The starting design was a 92-residue helical minibinder directed at the minor capsid protein from Thorsellia. It lay with its first two helices against a face of the target formed by strands and adjoining loops. All structures and binding outcomes described here were predicted from modeled complexes, not measured.

Target sequence: MQKEINNLIRSKLAHYADTKGLQIAYPNLSFDSKSETHLELHIMPATTTSIDVAGGMRTYKGVCQININTQAGTGESKVLEIANELIQLFDFNSTLEKNGTKVHVISVPYTLPPITQNFIFTQSISFNYRADT

Starting design: QFSARELRQALLLVLDYLAQQAEAERRRAAGDDAGDENVEIYLEVIANYMPPELLDYLAAVVEKEKDEDVRRRVREMLRRVRAIQRRRRRRQ

Structure prediction before any mutation:
């Protein structure tokens, strides 16, 4: 179930990134960084809970955080534009679905205060998700 | 001890929590407690993602924060996260 949830979110972000010519870095993979603007996708599961007493249904909840990185002093306005588009892409109550798996966005996506560290400007957005089996 | 990337990710997650907590408070003031679930999701994620050593580092950093409201909220977050981690250890 968590694998299917991850794949749904990854696929939606990958389609957006392809239309924008952006690369996505994933947490467990090496990314041959250029100084160019790129995305980081973090999917962070919370504890899985059972909906029914028989244990046949489960609720999967978690946080998805998307970081938009660029070299500091370059392209900050473009990064903020990307953040606004991602907020619309994963808007509250939106649903991702494939093969009977549904993932719901259950929070308003947030634009966090940007961070500059090691000459990288990062604008993040995040949302909470829920999927039921 | 902690990489710059790990510290950046931890900072971003705390900022997310603070935003979610503020939203949950606004909703409670309007008679709606649905935001409490979102706050609990973040506490569970932070408990999964941040080892006790990183929580200790954050505790020290937050004492340097000039905004008293931010200090208070992060202290509360840390207490709740540690309580979750202690409960999970007892179940193992």
């Amino acid at each position: 179930m968590q694998k299917e949830i991850n794949n749904l979110i990854r696929s939606k972000l990958a389609h957006y990134a392809d239309t924008k010519g952006l690369q996505i870095a994933y947490p467990n993979l090496s990314f041959d960084s250029k100084s160019e603007t790129h995305l980081e996708l973090h999917i962070m599961p919370a504890t899985t809970t059972s909906i029914d007493v028989a244990g046949g249904m489960r609720t999967y909840k978690g946080v998805c955080q998307i970081n938009i990185n660029t070299q500091a002093g370059t392209g900050e306005s473009k990064v903020l534009e990307i953040a606004n588009e991602l907020i619309q892409l994963f808007d509250f109550n939106s649903t991702l679905e494939k093969n009977g798996t549904k993932v719901h966005v259950i929070s308003v996506p947030y634009t966090l205060p940007p961070i500059t560290q090691n000459f990288i400007f990062t604008q993040s957005i995040s949302f909470n998700y829920r999927a039921d089996t | 001890q902690f990489s710059a990337r790990e510290l950046r990710q931890a900072l971003l997650l705390v900022l997310d929590y603070l935003a979610q907590q503020a939203e949950a408070e606004r909703r409670r003031a309007a008679g709606d407690d649905a935001g409490d679930e979102n706050v609990e999701i973040y506490l569970e994620v932070i408990a999964n993602y941040m080892p006790p050593e990183l929580l200790d580092y954050l505790a020290a950093v937050v004492e340097k924060e000039k905004d008293e409201d931010v200090r208070r909220r992060v202290r509360e977050m840390l207490r709740r996260v540690r309580a979750i981690q202690r409960r999970r250890r007892r179940r193992q």

Binder helix 1 ran from salt bridges with target E40, past target I115 and L112, to target Y110. Helix 2 covered target M44, A46 and V63 and made polar contacts with target K61 and N128. From helix 4, binder R88 hydrogen-bonded to target T47.

## Design 1: Y49Q

Y49Q appeared inconsequential for predicted binding and was not retained. Glutamine in helix 2 rested against target M44 as the tyrosine had, suggesting that this contact did not require an aromatic ring.

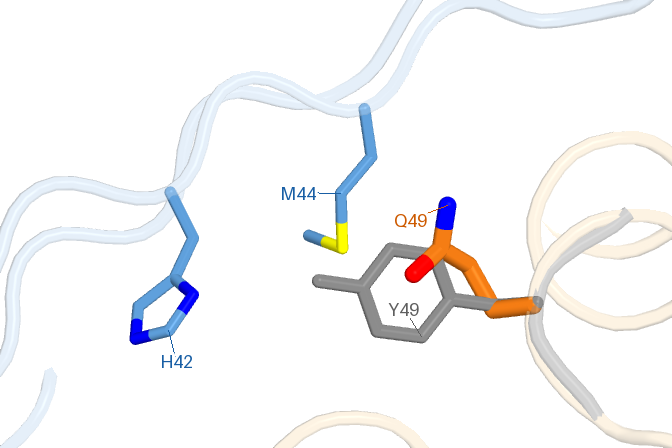
Y49Q beside target H42 and M44, with the old side chain in gray, the new one in orange and target residues in blue. These views use one predicted model apiece and draw its polar contacts as dashes; the description keeps to bonds found in a majority of the models.

## Design 2: E40Q

The E40Q variant brought no predicted gain or loss and was set aside. Neither side chain at this helix 2 position made lasting contact with the target, so removing the charge probably mattered little.

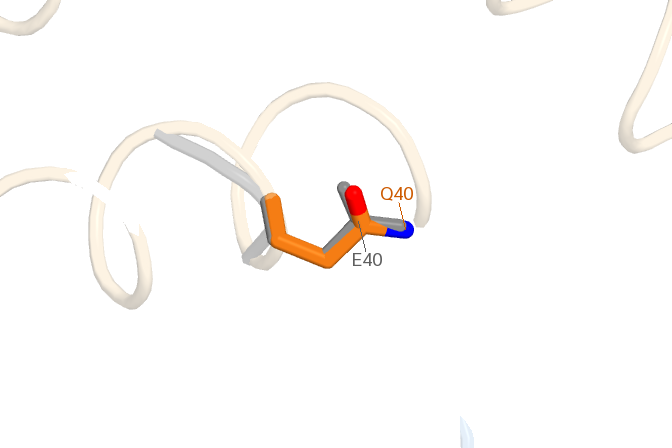
Binder substitution E40Q, with no target residue near enough to be drawn.

## Design 3: E23M, E44P, V45N, N48M

Modeling placed this combination below the working design. Binder M23 gained packing on target Y110, but helix 2 lost its hydrogen bonds to the backbone of target P45 and T47. Binder N45 touched only target M44, whereas valine had also reached target A46 and V63. Proline may also have distorted the helix, although no single cause was isolated.

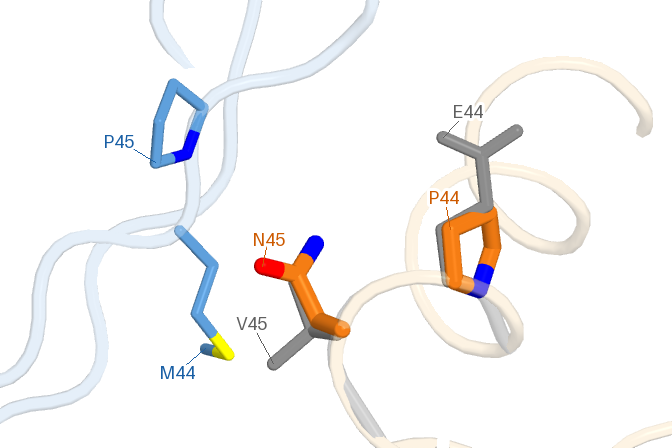
V45N and E44P near target M44 and P45, with the old binder overlaid on the new pose.

## Design 4: L11W, L12M

Carrying L11W and L12M, the binder was predicted to attach with about equal firmness, and neither was kept. In helix 1, tryptophan lost the leucine's contact with target I115, while the flexible methionine kept its own and extended to target L112 and S124. These changes may have offset each other.

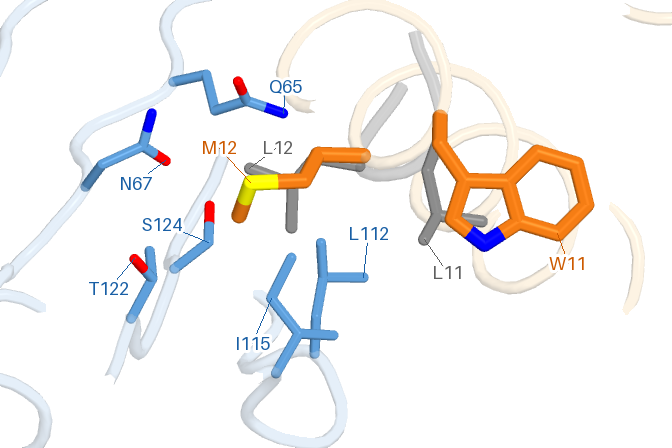
L12M and L11W near target L112, I115, T122 and S124.

## Design 5: A4S, Q20L, E44R, V45T

These substitutions were predicted to leave the binder far less able to bind. The variant could not be placed reliably, so its contacts were unknown. Threonine introduced a hydroxyl where binder V45 had met a nonpolar patch, and arginine reversed the charge of binder E44 beside target A46 and T47. Either could have contributed, as could the helix 1 changes.

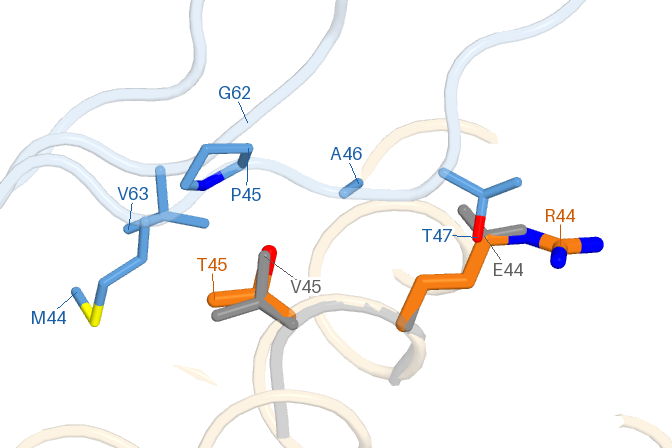
V45T and E44R near target M44, A46, T47 and V63, with the variant overlaid on the earlier design's pose.

## Design 6: Q9K, E37M

With Q9K and E37M, the target was expected to be held about equally tightly, and the working design stood. Binder K9 still lay against target H42 but lost the glutamine's hydrogen bonds to target H42 and Q65. Binder M37 gave up the salt bridge to target K61. Neither set of polar contacts seemed essential.

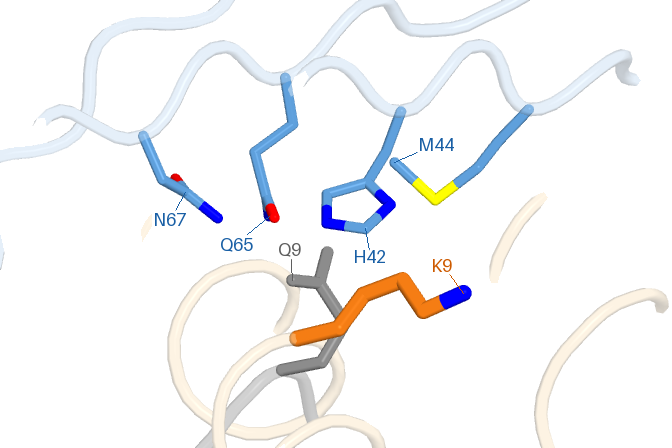
Q9K near target H42, M44, Q65 and N67.

## Design 7: Q20L

Q20L appeared detrimental to predicted binding. Leucine preserved the packing on target Y110 but could not hydrogen-bond to it. Nearby, binder Y42 lost its hydrogen bond to target S126, and binder I41 and Y42 stopped packing on target N128. The cost may therefore have depended on the surrounding side chains.

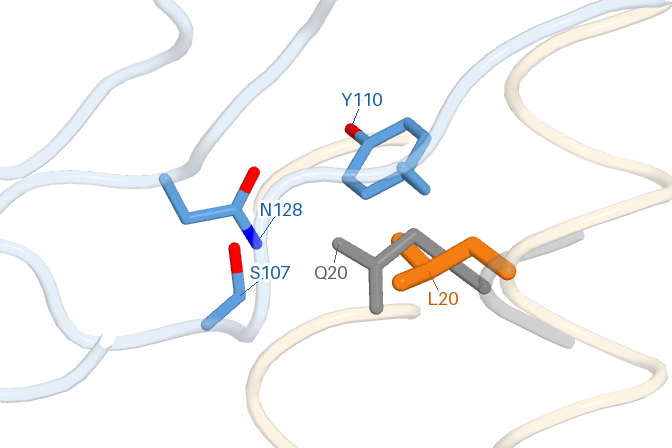
Q20L near target S107, Y110 and N128.

## Design 8: R5H, N38Y

The R5H/N38Y variant showed no clear predicted gain or loss and was not kept. Histidine lost the arginine's salt bridge to target E40. Binder Y38 left target N128 but retained a hydrogen bond to the backbone of target I106 and added packing on that residue, which may have compensated.

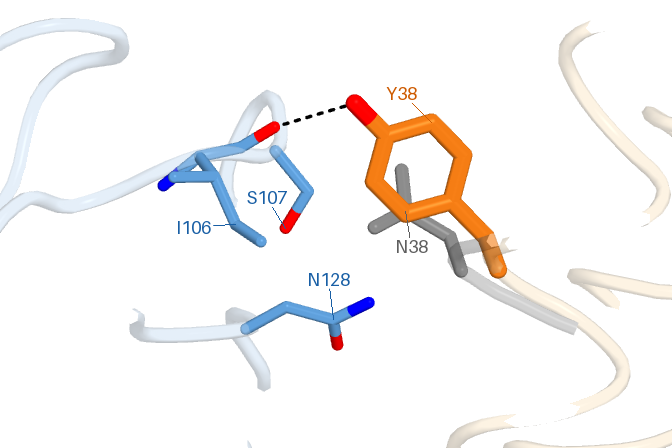
N38Y near target I106, S107 and N128.

## Design 9: A4L, L11Q, E37Y, N48K

Modeling placed this set level with the working design, which remained unchanged. Binder L4 stayed marginal to the interface, Q11 still contacted target I115, and K48 preserved the hydrogen bond to the backbone of target P45. Binder Y37 exchanged the salt bridge with target K61 for packing on target I106, again suggesting that the bridge was dispensable.

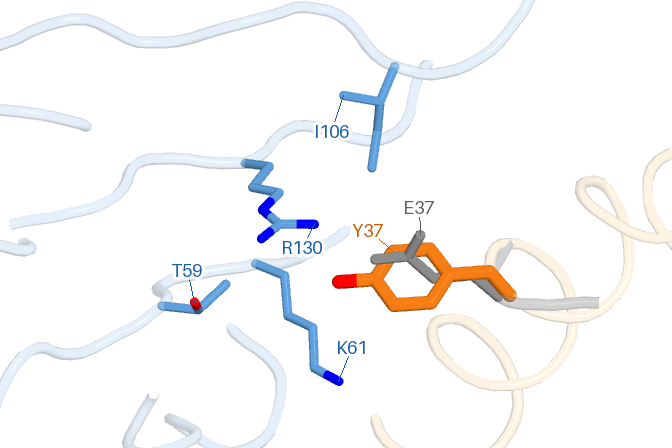
E37Y near target T59, K61, I106 and R130.

## Design 10: V45L, R88K

Carrying V45L and R88K, the binder was predicted to attach far less firmly, and no reliable binding arrangement emerged. Although still nonpolar, leucine may have been too large for the space valine occupied among target M44, A46 and V63. Loss of the binder R88 hydrogen bond to target T47 was another possible cause.

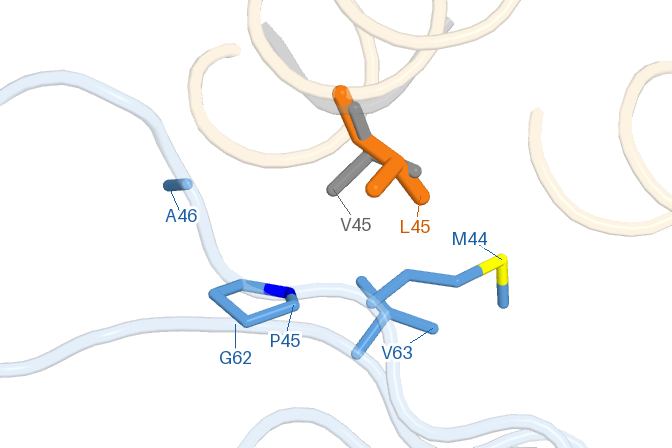
V45L near target M44, A46, G62 and V63.

## Design 11: L15R, I41E, E44R, N48S

This variant was predicted to be less able to bind the target. Binder R15 gained packing on target L112 and I115 and a hydrogen bond to the backbone of target P113. However, binder E41 kept only target K61 among the isoleucine's partners, and binder R44 and S48 disengaged. The helix 2 losses plausibly outweighed the helix 1 gain.

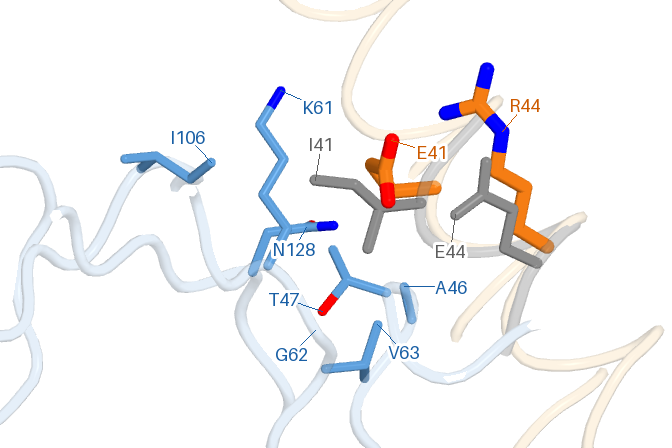
I41E and E44R near target A46, T47, K61, G62 and N128.

## Design 12: D16G, V62A

With D16G and V62A, the target was expected to be held far more tightly, and this became the working design. The helix 1 aspartate had hydrogen-bonded to target Q65 and S126 and packed on target L112, whereas glycine only grazed L112. Binder position 62, in helix 3, made no lasting target contact before or after.

Binder N38 gained a backbone hydrogen bond to target N128, but that had also appeared in designs predicted to be no better. The contacts therefore did not explain the gain. One possibility was that burying a carboxylate beside target L112 and V63 had cost more than its hydrogen bonds returned, although D16G was never tested alone.

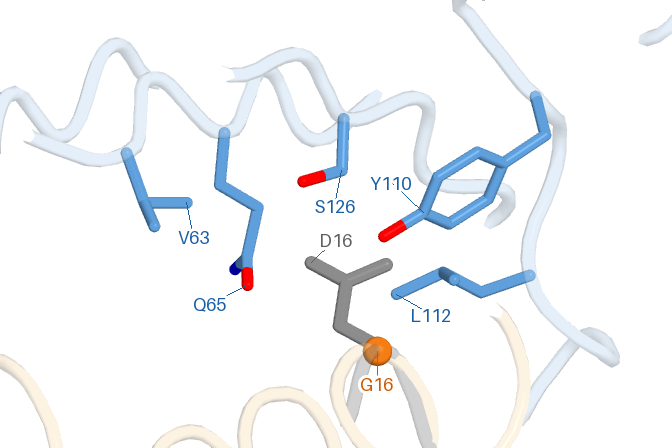
D16G near target V63, Q65, L112 and S126.

## Design 13: Y42L

Y42L appeared inconsequential for predicted binding and was not retained. The helix 2 tyrosine had packed on target V63 and hydrogen-bonded to target S126, while leucine only brushed target V63 and Y110. The ring and hydroxyl thus seemed to contribute little net benefit in this background.

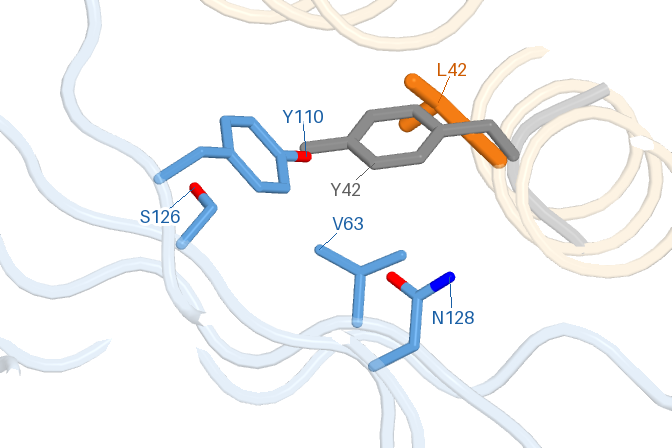
Y42L near target V63, Y110, S126 and N128.

## Design 14: R8K

The R8K variant was predicted to bind better and became the working design. Lysine gave up the salt bridge to target E40, kept the hydrogen bond to target T122 that arginine had been making, and packed on target Q117 and T122. Binder A4 gained a backbone hydrogen bond to target Q117, and binder Q20 hydrogen-bonded to target S107. The slimmer side chain may have let helix 1 seat more closely.

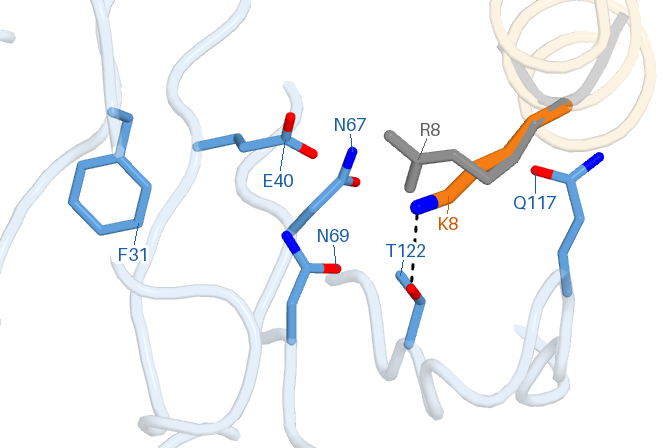
R8K near target E40, N69, Q117 and T122.

## Design 15: E37W, N38F, V45S, N48T

Modeling placed this combination far below the working design. Binder W37 lost salt bridges to target K61 and R130, and F38 lost hydrogen bonds to target I106 and N128. Binder T48 still bonded to the backbone of target P45. Binder S45 hydrogen-bonded to the backbone of target M44 but left target A46. Serine was probably a poor match for this nonpolar site, although its effect was not isolated.

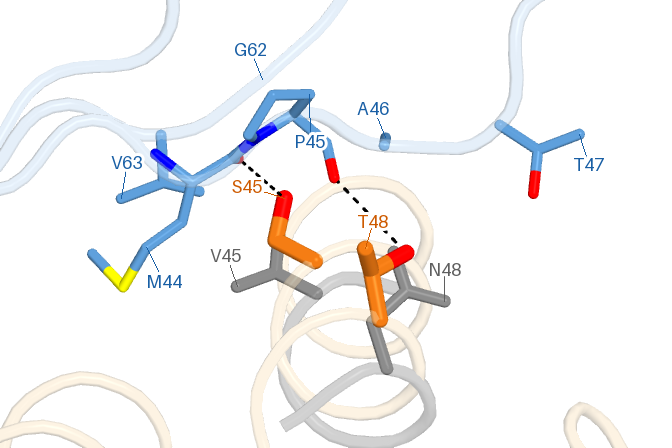
V45S and N48T near target M44, P45, A46 and V63.

## Design 16: Q9M, E23G, E44A, V45G

Carrying these substitutions, the binder was predicted to attach far less firmly. Binder M9 traded a hydrogen bond to target Q65 for packing on target H42, and G23 lost contact with target Y110. Binder A44 kept its packing on target A46 but lost the hydrogen bond to target T47. Binder G45 largely vacated the valine's site, and the glycines may also have destabilized their helices.

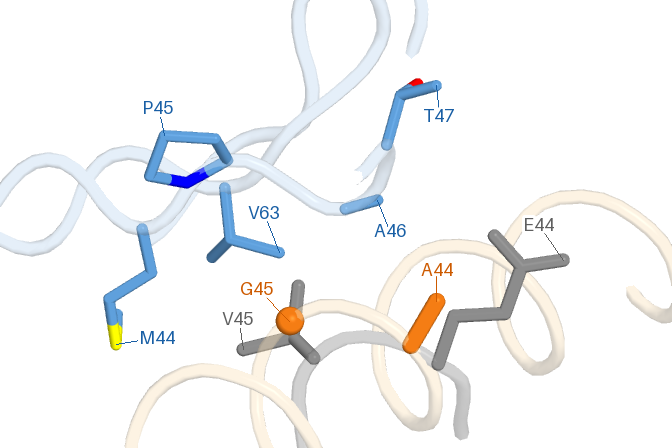
V45G and E44A near target M44, A46, T47 and V63.

## Design 17: R26A, N38V

R26A and N38V were predicted to leave the binder less able to bind. Binder R26 had only grazed target Y110, and alanine made no lasting contact. Binder V38 kept its packing on target S107 and its backbone bond to target N128, but lost the asparagine's other hydrogen bonds to target I106 and N128. That loss was a plausible cause, since the tolerated tyrosine had retained the bond to I106.

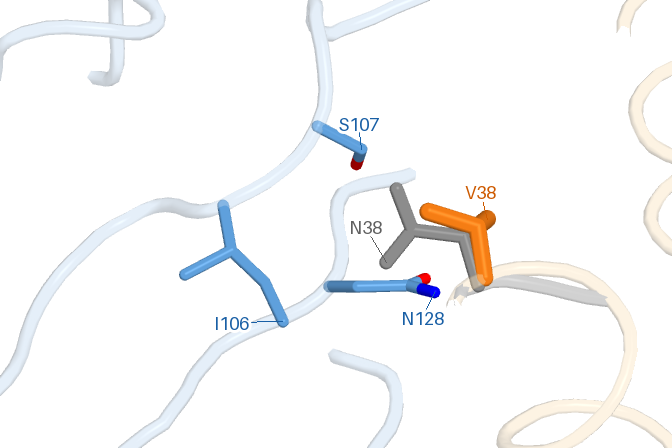
N38V near target I106, S107 and N128.

## Design 18: A19H, Q20L, Y42M, Y49Q

With these substitutions, the target was expected to be held more tightly, and all were adopted. Binder H19 packed on target Y110, as alanine had, and L20 joined it there in place of the glutamine's hydrogen bond to target S107. Binder M42 kept the packing on target V63 without the bond to target S126. Binder Q49 reached target M44, from which the tyrosine had drifted.

Q20L alone had lowered predicted binding in an earlier background, so its effect probably depended on neighbors such as binder positions 16, 19 and 42. No single substitution could be credited.

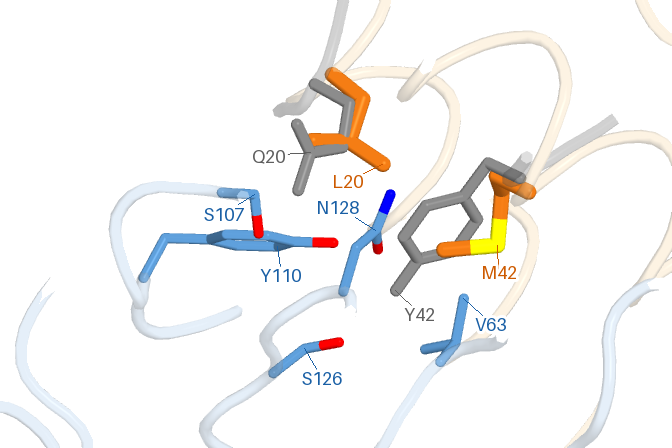
Y42M and Q20L near target V63, S107, Y110 and S126.

## Final design and interface requirements

The best design overall carried R8K, D16G, A19H, Q20L, Y42M, Y49Q and V62A. It was predicted to bind far better than the starting design, with a confidently modeled interface.

Final design: QFSARELKQALLLVLGYLHLQAEAERRRAAGDDAGDENVEIMLEVIANQMPPELLDYLAAVAEKEKDEDVRRRVREMLRRVRAIQRRRRRRQ

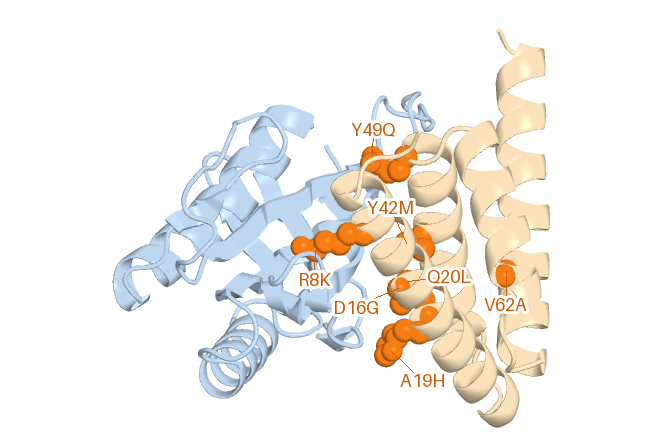
The final complex, with the target in pale blue, the binder in pale orange and side chains differing from the start as orange spheres.

On binder helix 2, the predictions favored a compact nonpolar V45 against target M44, A46 and V63, flanked by I41 and E44. Every design that replaced any of these fared worse, although always with other substitutions present. Binder position 38 appeared to need a side chain able to hydrogen-bond to the backbone of target I106, with asparagine also engaging target N128. Binder positions 37, 42, 48 and 49 were more permissive.

On helix 1, the predictions favored lysine over arginine at position 8, against target Q117 and T122, and retained nonpolar packing from position 12 onto target L112 and I115. They favored glycine over aspartate at position 16, as tested with V62A. Packing from H19 and L20 onto target Y110 was favored in combination with M42 and Q49.

The changes to avoid, on these predictions, were larger, smaller or polar replacements of binder V45, disruption of its helix 2 neighbors, and Q20L in isolation. Salt bridges to target E40 and K61 appeared less important than a close fit along this face.